# Mutating a nanobody against a DUF2493 domain-containing protein

The surface this nanobody covers on its target, a DUF2493 domain-containing protein, is made mainly of a helix near the N-terminus and a strand at the C-terminus. The helix presents hydrophobic side chains flanked by arginines, and the strand offers backbone groups for hydrogen bonding. Nothing here is measured: structures and outcomes alike are predictions.

Target sequence: MRVLICAGRYYADSRLCRRVLEAFQRLHEVRVVIHGGSQFLGAHIEDWARETGAHIVRYPPNWQLHGKHAERLRNSFMLADSRPDIVLALPGGEDTEELLAQARVRGIQTLSVDAQ

Starting nanobody: QVQLVESGGGMVQPGGSLRLSCAASGFLISDYDMSWVRRAPGKGPEWVSTIVQEKGILYYADSVKGRFTISRDNAKNTLYLQMNSLKPEDTALYYCARNPKKSRGGSNGLHWGQGTQVTVSS

Predicted starting complex, target first:
Amino acid sequence: MRVLICAGRYYADSRLCRRVLEAFQRLHEVRVVIHGGSQFLGAHIEDWARETGAHIVRYPPNWQLHGKHAERLRNSFMLADSRPDIVLALPGGEDTEELLAQARVRGIQTLSVDAQ
Amino acid sequence: QVQLVESGGGMVQPGGSLRLSCAASGFLISDYDMSWVRRAPGKGPEWVSTIVQEKGILYYADSVKGRFTISRDNAKNTLYLQMNSLKPEDTALYYCARNPKKSRGGSNGLHWGQGTQVTVSS
């Protein structure tokens, strides 16, 4: 399974992120991990992927080239190029809504996580 | 023998609420990740929500987040799905499922109930 993991720009709860990803691994065999290069969680996502033997694909925004459109254009390219089977959204609110909307239009299943 | 029996479906107007129940026997629901899956007319199965063994972690399909709440009562060995603000697109046959403890290579690891019909019509 190819999983795209997304979170809000400033989401930084690495312990919850780890617990969520470990539980997700029980539900699905993860072979490819796709992410947008989150400042706070990107390294933790990649550490987890390496521990499970999954391939890592990273899609950072090009702020220099695209300015205020960088994240939207990255999201479009990332979905088309990486072809995820599932988008898993960590708590992050508005930052991920545009990506989730694009995934839904493409018929890609999206899952959200509530932490309690 | 593992059994899952869903109940609580029915007909409801848009904006209404229903609570689905899934009585489990032959295993403890506290030992497994437990899921709700739905099948709408003319569509394949759609994963709705999962409650995992770890306390405090719940997964929802984006389309139901904020409207549906998964929960369980370990003493009654019963899984629940509280459905609020129901929409016509929520019309489906809803199944309770037990997830396998290890998903590797296991397309046959899920145990399913018979389903309970939810119909939301304006």

Numbering runs sequentially along each chain, without an antibody scheme. I label target residues as such; all others belong to the nanobody. At the start, CDR2 and the adjoining framework run along the target strand while also touching the helix. Each round mutates the working design, meaning the best so far, and is judged against it.

1. P100G+G106R+S107P is likely to bind about as well as the starting nanobody, which remains the working design. All three sites are in CDR3. Pro100 only grazes target Arg26, and none of the new residues makes a lasting contact.

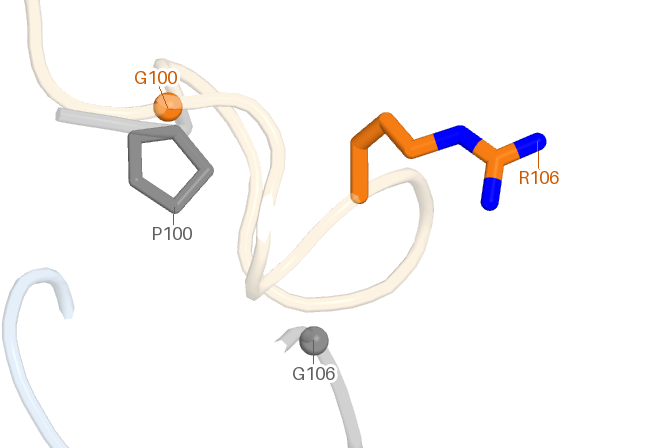
P100G and G106R, with no target residue near enough to draw; close-ups show old side chains in gray, new ones in orange and target residues in blue. Each close-up shows one of several predicted models, with close polar atoms joined by dashes; the text follows the consensus of the predictions, so the two can differ.

2. For K55S, predicted affinity is higher than that of the working design, and the mutation is carried forward. Serine keeps this CDR2 position's backbone hydrogen bond with target Arg19. Nearby, Gln53 gains a hydrogen bond to target Arg26 as Glu54 loses its salt bridge there, and Ile57 settles against target Ala23. Removing a positive charge near two target arginines may be what helps.

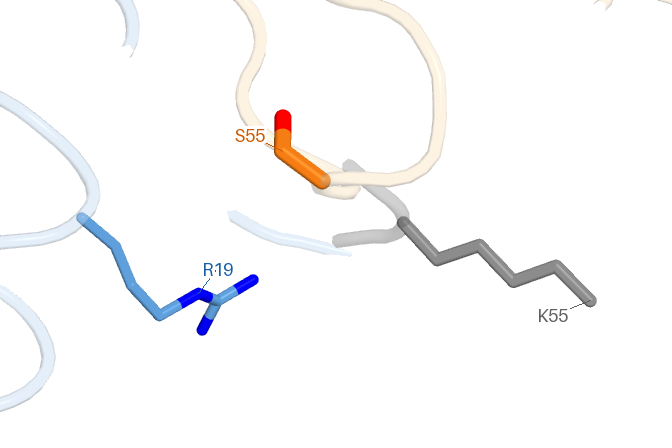
K55S beside target Arg19.

3. Following L58I, the complex is predicted to be less stable. Leu58 pairs its backbone with target Asp114 and rests against that residue and target Gln116. The variant cannot be placed reliably, so its contacts are unknown, but isoleucine branches closer to the backbone and may fit less well.

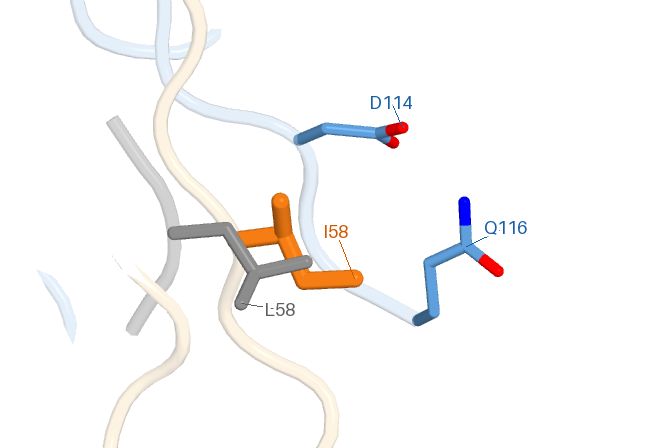
L58I with target Asp114 and Gln116.

4. The nanobody bearing G56D+G105K+S107P is expected to hold the target less well than the working design. Asp56 keeps glycine's backbone bond to target Gln116 and adds packing there, while both CDR3 sites stay clear of the target. On the helix, however, Gln53 and Ser55 lose their hydrogen bonds. The cost cannot be assigned to one mutation.

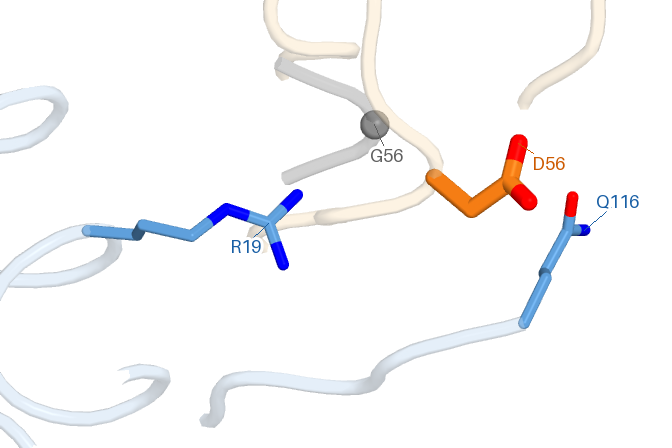
G56D with target Arg19 and Gln116.

5. With L58I+P100G+S103G, computed affinity falls. Ile58 retains the backbone bond to target Asp114 but loses leucine's packing against target Asp114 and Gln116, which suggests an explanation for round 3. Neither CDR3 site has a lasting contact before or after, though two glycines could loosen the loop.

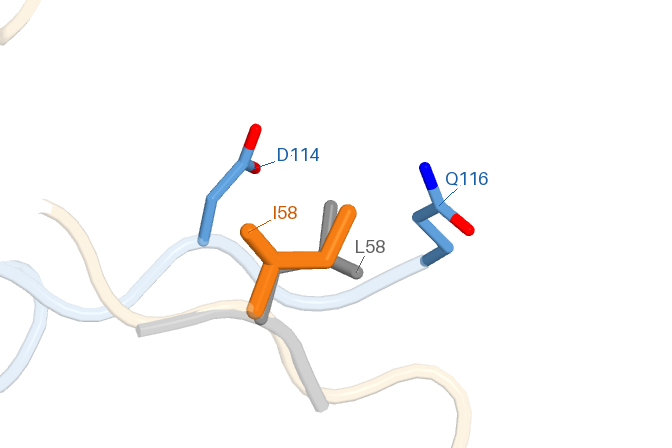
L58I beside target Asp114 and Gln116.

6. The G105K variant is predicted to bind less avidly than the working design. Neither glycine nor lysine at this CDR3 site engages the target. Contacts shift elsewhere, including loss of the bond from Gln53 to target Arg26, but nothing local explains the result.

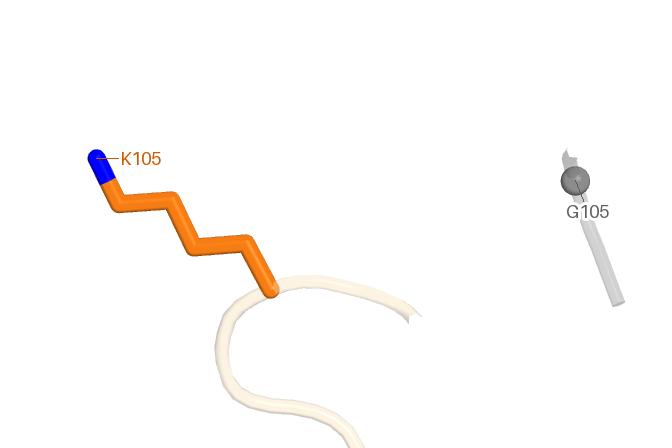
G105K, with the old nanobody laid onto the new pose and no target residue near enough to draw.

7. For V52T+G56E+L58I, modelled affinity is lower. Glu56 forms a salt bridge with target Arg26 in place of the backbone bond to target Gln116. Thr52 only brushes target Ala23, where valine packs, and Ile58 again lacks leucine's packing. The new charge pair apparently does not make up for these losses.

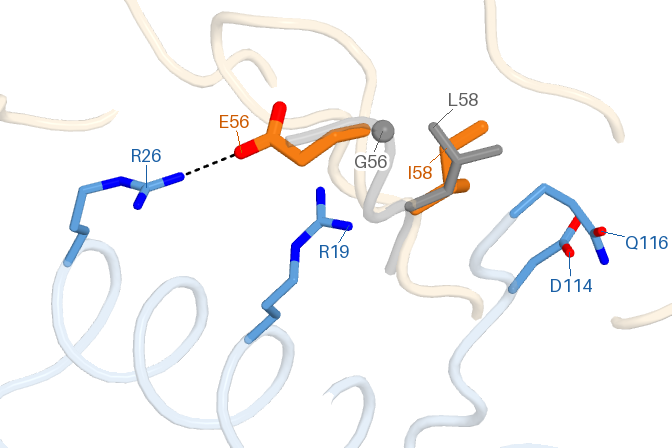
L58I and G56E with target Arg19, Arg26, Asp114 and Gln116.

8. After L58I+S107P+N108G, the computed complex is less stable. Position 58 is again left with only its backbone bond to target Asp114, and the two CDR3 sites remain off the interface. The result agrees with L58I alone, although the loop mutations may contribute.

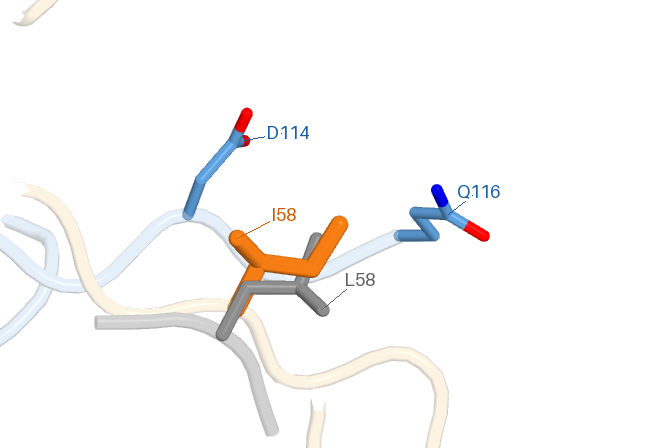
L58I near target Asp114 and Gln116.

9. The nanobody bearing D33G+Q53L+Y59F is predicted to stick about as well as the working design, and is not kept. Gly33, in CDR1, gives up a salt bridge to target Arg26 and packing on target Leu27. Leu53 trades glutamine's contacts with target Arg26 for a backbone hydrogen bond. Phe59 loses the hydroxyl that bonds to the backbone of target Val20 and Phe24, but its ring stays between helix and strand and also reaches target Leu111. With Trp47 and Val52 gaining contacts too, gains may be offsetting losses.

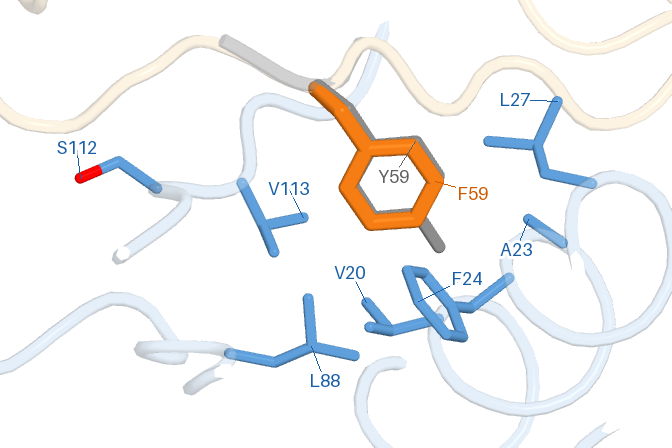
Y59F among target Val20, Ala23, Phe24, Leu27, Leu88 and Val113.

10. With S55A+G56F+L58F, predicted affinity drops. Both phenylalanines preserve the backbone pairing, and Phe58 covers target Asp114 and Gln116 as leucine does. Ala55, though, loses the bond to target Arg19, and Gln53 and Ile57 each give up a helix contact. A looser hold on the helix is a plausible cause.

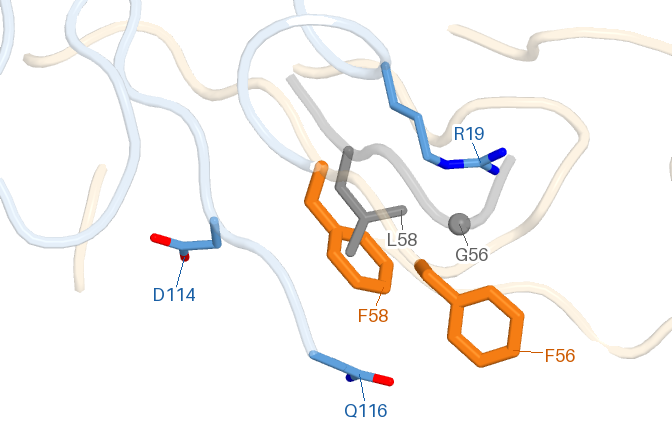
L58F and G56F with target Arg19, Asp114 and Gln116.

11. The R104A variant is expected to bind less avidly than the working design. This CDR3 position has no persistent target contact with either side chain, and the other contacts are unchanged, so the interface offers no explanation.

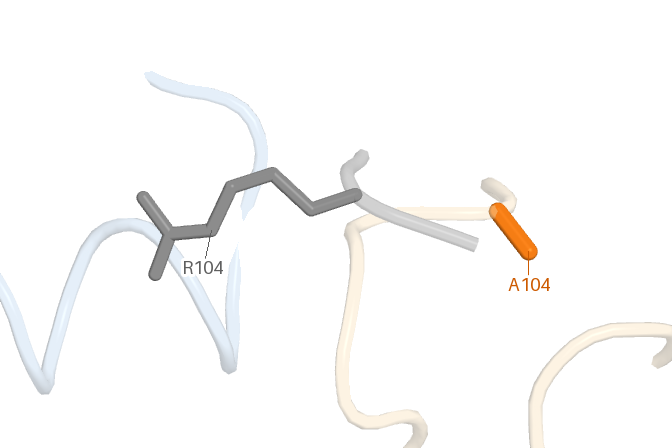
R104A, with the old nanobody superposed on the new pose and no target residue within drawing range.

12. For V52T+Q53W+L58I, computed affinity is lower. Thr52 and Trp53 merely skim the helix, where Val52 packs against target Ala23 and Gln53 bonds to target Arg26. Ile58 loses its packing as before. Glu54 regains its salt bridge to target Arg26, seemingly too little to offset a poorer fit on both helix and strand.

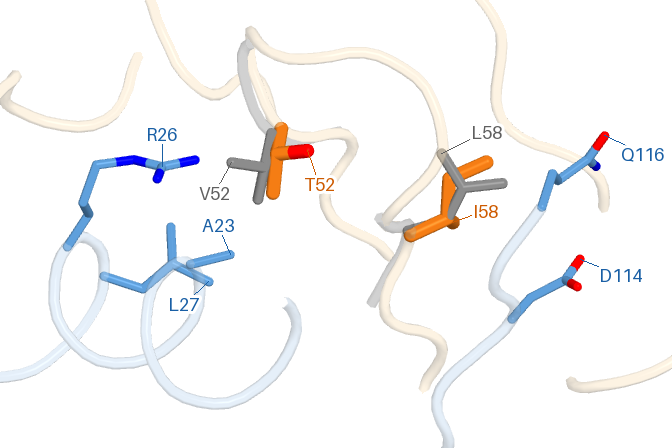
L58I and V52T with target Ala23, Arg26, Leu27, Asp114 and Gln116.

13. Following S107P, the modelled complex is less stable. Neither residue holds on to the target, but Gln53, Ile57 and Leu58 each lose a contact while Trp47 and Asn99 gain one. Proline may act indirectly by restricting CDR3. It comes at no net cost in round 1, so any such effect seems to depend on the surrounding sequence.

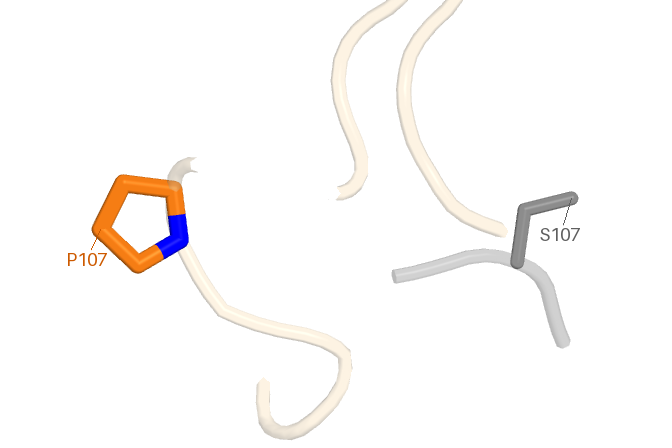
S107P, with the old nanobody laid onto the new pose and no target residue close enough to show.

14. The nanobody bearing S55D+I57L+L58H is predicted to stick far worse than the working design. The original residues span the site: Ser55 bonds to target Arg19, Ile57 lies against target Arg19, Val20 and Ala23, and Leu58 holds the strand. No trustworthy arrangement emerges for the variant, so I cannot say which contacts fail.

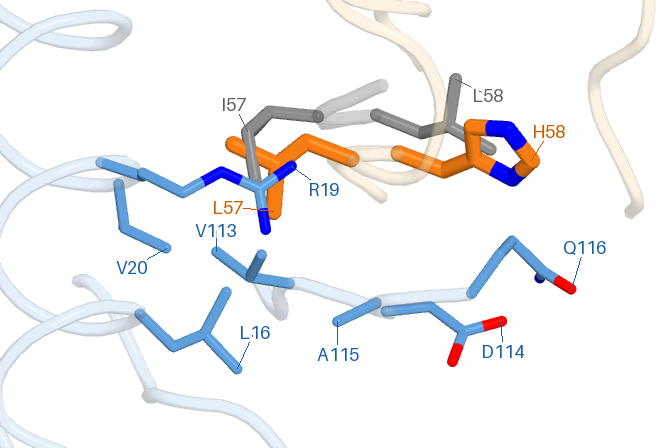
I57L and L58H with target Leu16, Arg19, Val20 and Val113 through Gln116.

15. With D33E+V52L+Y59N, expected affinity falls sharply. Asp33 pairs with target Arg26, Val52 touches target Ala23, and Tyr59 fills the hydrophobic groove between helix and strand. The variant's placement is uncertain. Small, polar asparagine is probably a poor substitute for the ring, though the longer side chains at 33 and 52 could also interfere.

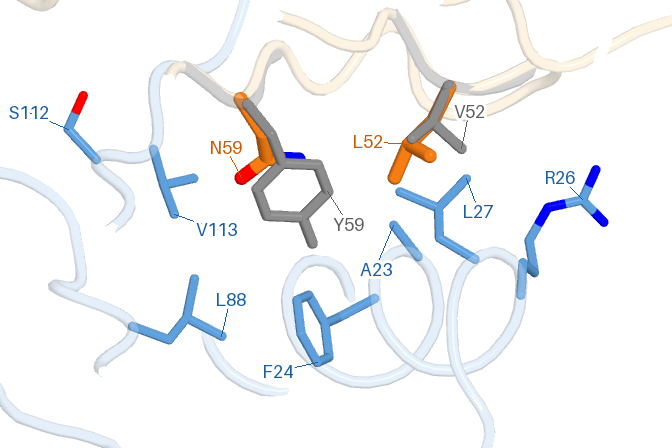
Y59N and V52L, laid onto the earlier design's pose, with target Ala23, Phe24, Arg26, Leu27, Leu88 and Val113.

16. The G56E variant is predicted to bind less avidly than the working design. Glu56 keeps the backbone bond to target Gln116, packs against it and adds a salt bridge to target Arg19. Meanwhile Gln53 loses its bond to target Arg26 and Ile57 leaves target Ala23. Making room for a side chain here may disturb the neighbours, which would also fit rounds 4, 7 and 10.

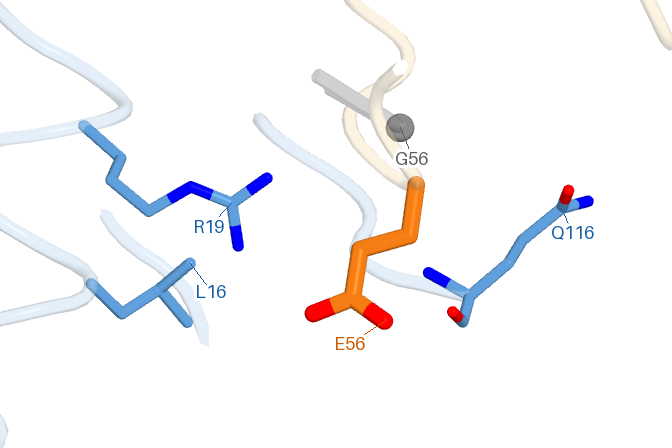
G56E with target Leu16, Arg19 and Gln116.

17. For T50V+Q53G+S55Y, predicted affinity is much higher, and this becomes the working design. Tyr55 keeps the backbone bond to target Arg19 and lays its ring across target Glu22, Ala23 and Arg26. Val50 touches target Leu27 as threonine does, but with a methyl in place of the hydroxyl. Gly53 relinquishes target Arg26, which Glu54 takes up in a salt bridge. Val52 also reaches target Leu27, and Trp47 gains a backbone hydrogen bond with target Gln109. Broader nonpolar coverage of the helix is a likely explanation, although no mutation is tested alone.

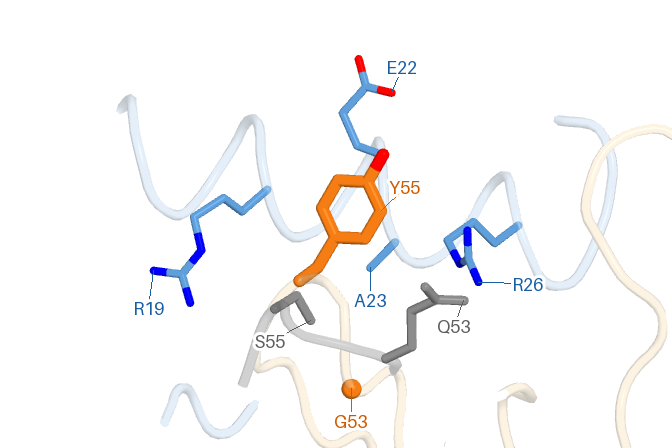
S55Y and Q53G with target Arg19, Glu22, Ala23 and Arg26.

18. Following I57L+L58W+Y59R, the complex is predicted to be far less stable. In the working design Ile57 bridges helix and strand, Leu58 pairs with target Asp114, and Tyr59 sits among target Val20, Phe24, Leu27, Leu111 and Val113. The variant has no dependable pose. Burying arginine's charge in that groove would probably be costly, but the other two mutations may share the blame.

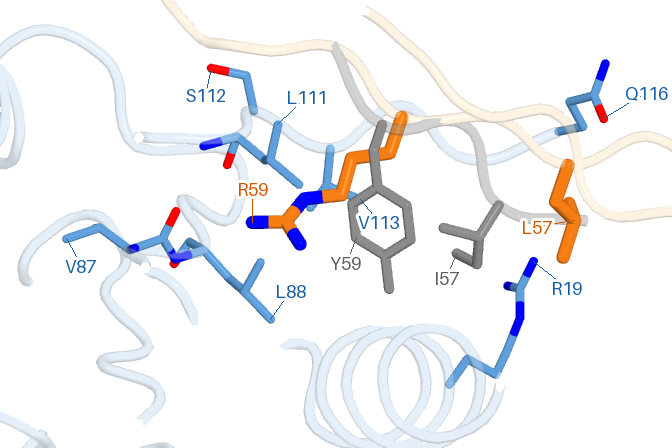
Y59R and I57L, laid onto the earlier design's pose, with target Arg19, Leu88, Leu111, Val113 and Gln116.

19. The nanobody bearing L58K is expected to hold the target far less well than the working design. Lys58 keeps the backbone bond to target Asp114 but forms no salt bridge with it, and the packing against target Asp114 and Gln116 disappears. As a lone mutation, it suggests that leucine's nonpolar fit is worth more here than an opposite charge.

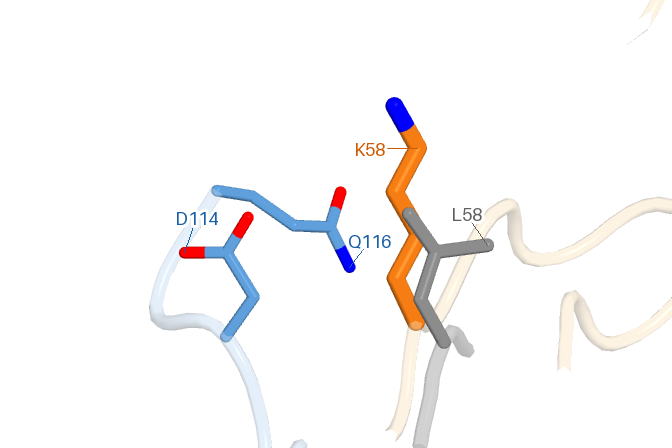
L58K with target Asp114 and Gln116.

The best design overall comes from round 17. It differs from the start by T50V+Q53G+K55Y, with position 55 passing through serine. It is predicted to bind far better than the starting nanobody, and its interface is modelled with confidence.

Final nanobody: QVQLVESGGGMVQPGGSLRLSCAASGFLISDYDMSWVRRAPGKGPEWVSVIVGEYGILYYADSVKGRFTISRDNAKNTLYLQMNSLKPEDTALYYCARNPKKSRGGSNGLHWGQGTQVTVSS

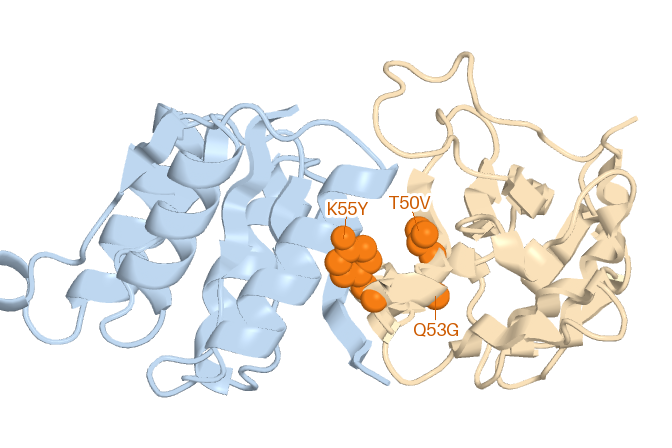
The whole final complex, with the target in pale blue, the nanobody in pale orange and side chains that differ from the start as orange spheres.

The predictions favor a binder that pairs with the target's C-terminal strand and covers the neighbouring helix with nonpolar side chains. Gly56, Leu58, Tyr60 and Asp62 supply the backbone pairing, to target Gln116, Asp114, Ser112 and Thr110 respectively. Of the residues tried, glycine fares best at 56 and leucine at 58. Between strand and helix, the favored designs keep Ile57 and an aromatic ring at 59, where phenylalanine is tolerated in one combination.

On the helix, the preferred set is valine at 50 and 52, glycine at 53 and tyrosine at 55. Together they cover target Ala23 and Leu27, while the acidic Asp33 and Glu54 pair with target Arg26.

The predictions argue against isoleucine or lysine at 58, and against a side chain at 56 even when it brings a salt bridge. Asparagine or arginine at 59, leucine at 57 and threonine at 52 also look unfavorable, though they appear only alongside other mutations. CDR3 makes little direct contact, yet R104A, G105K and S107P each lower predicted affinity, so it should not be treated as free to change.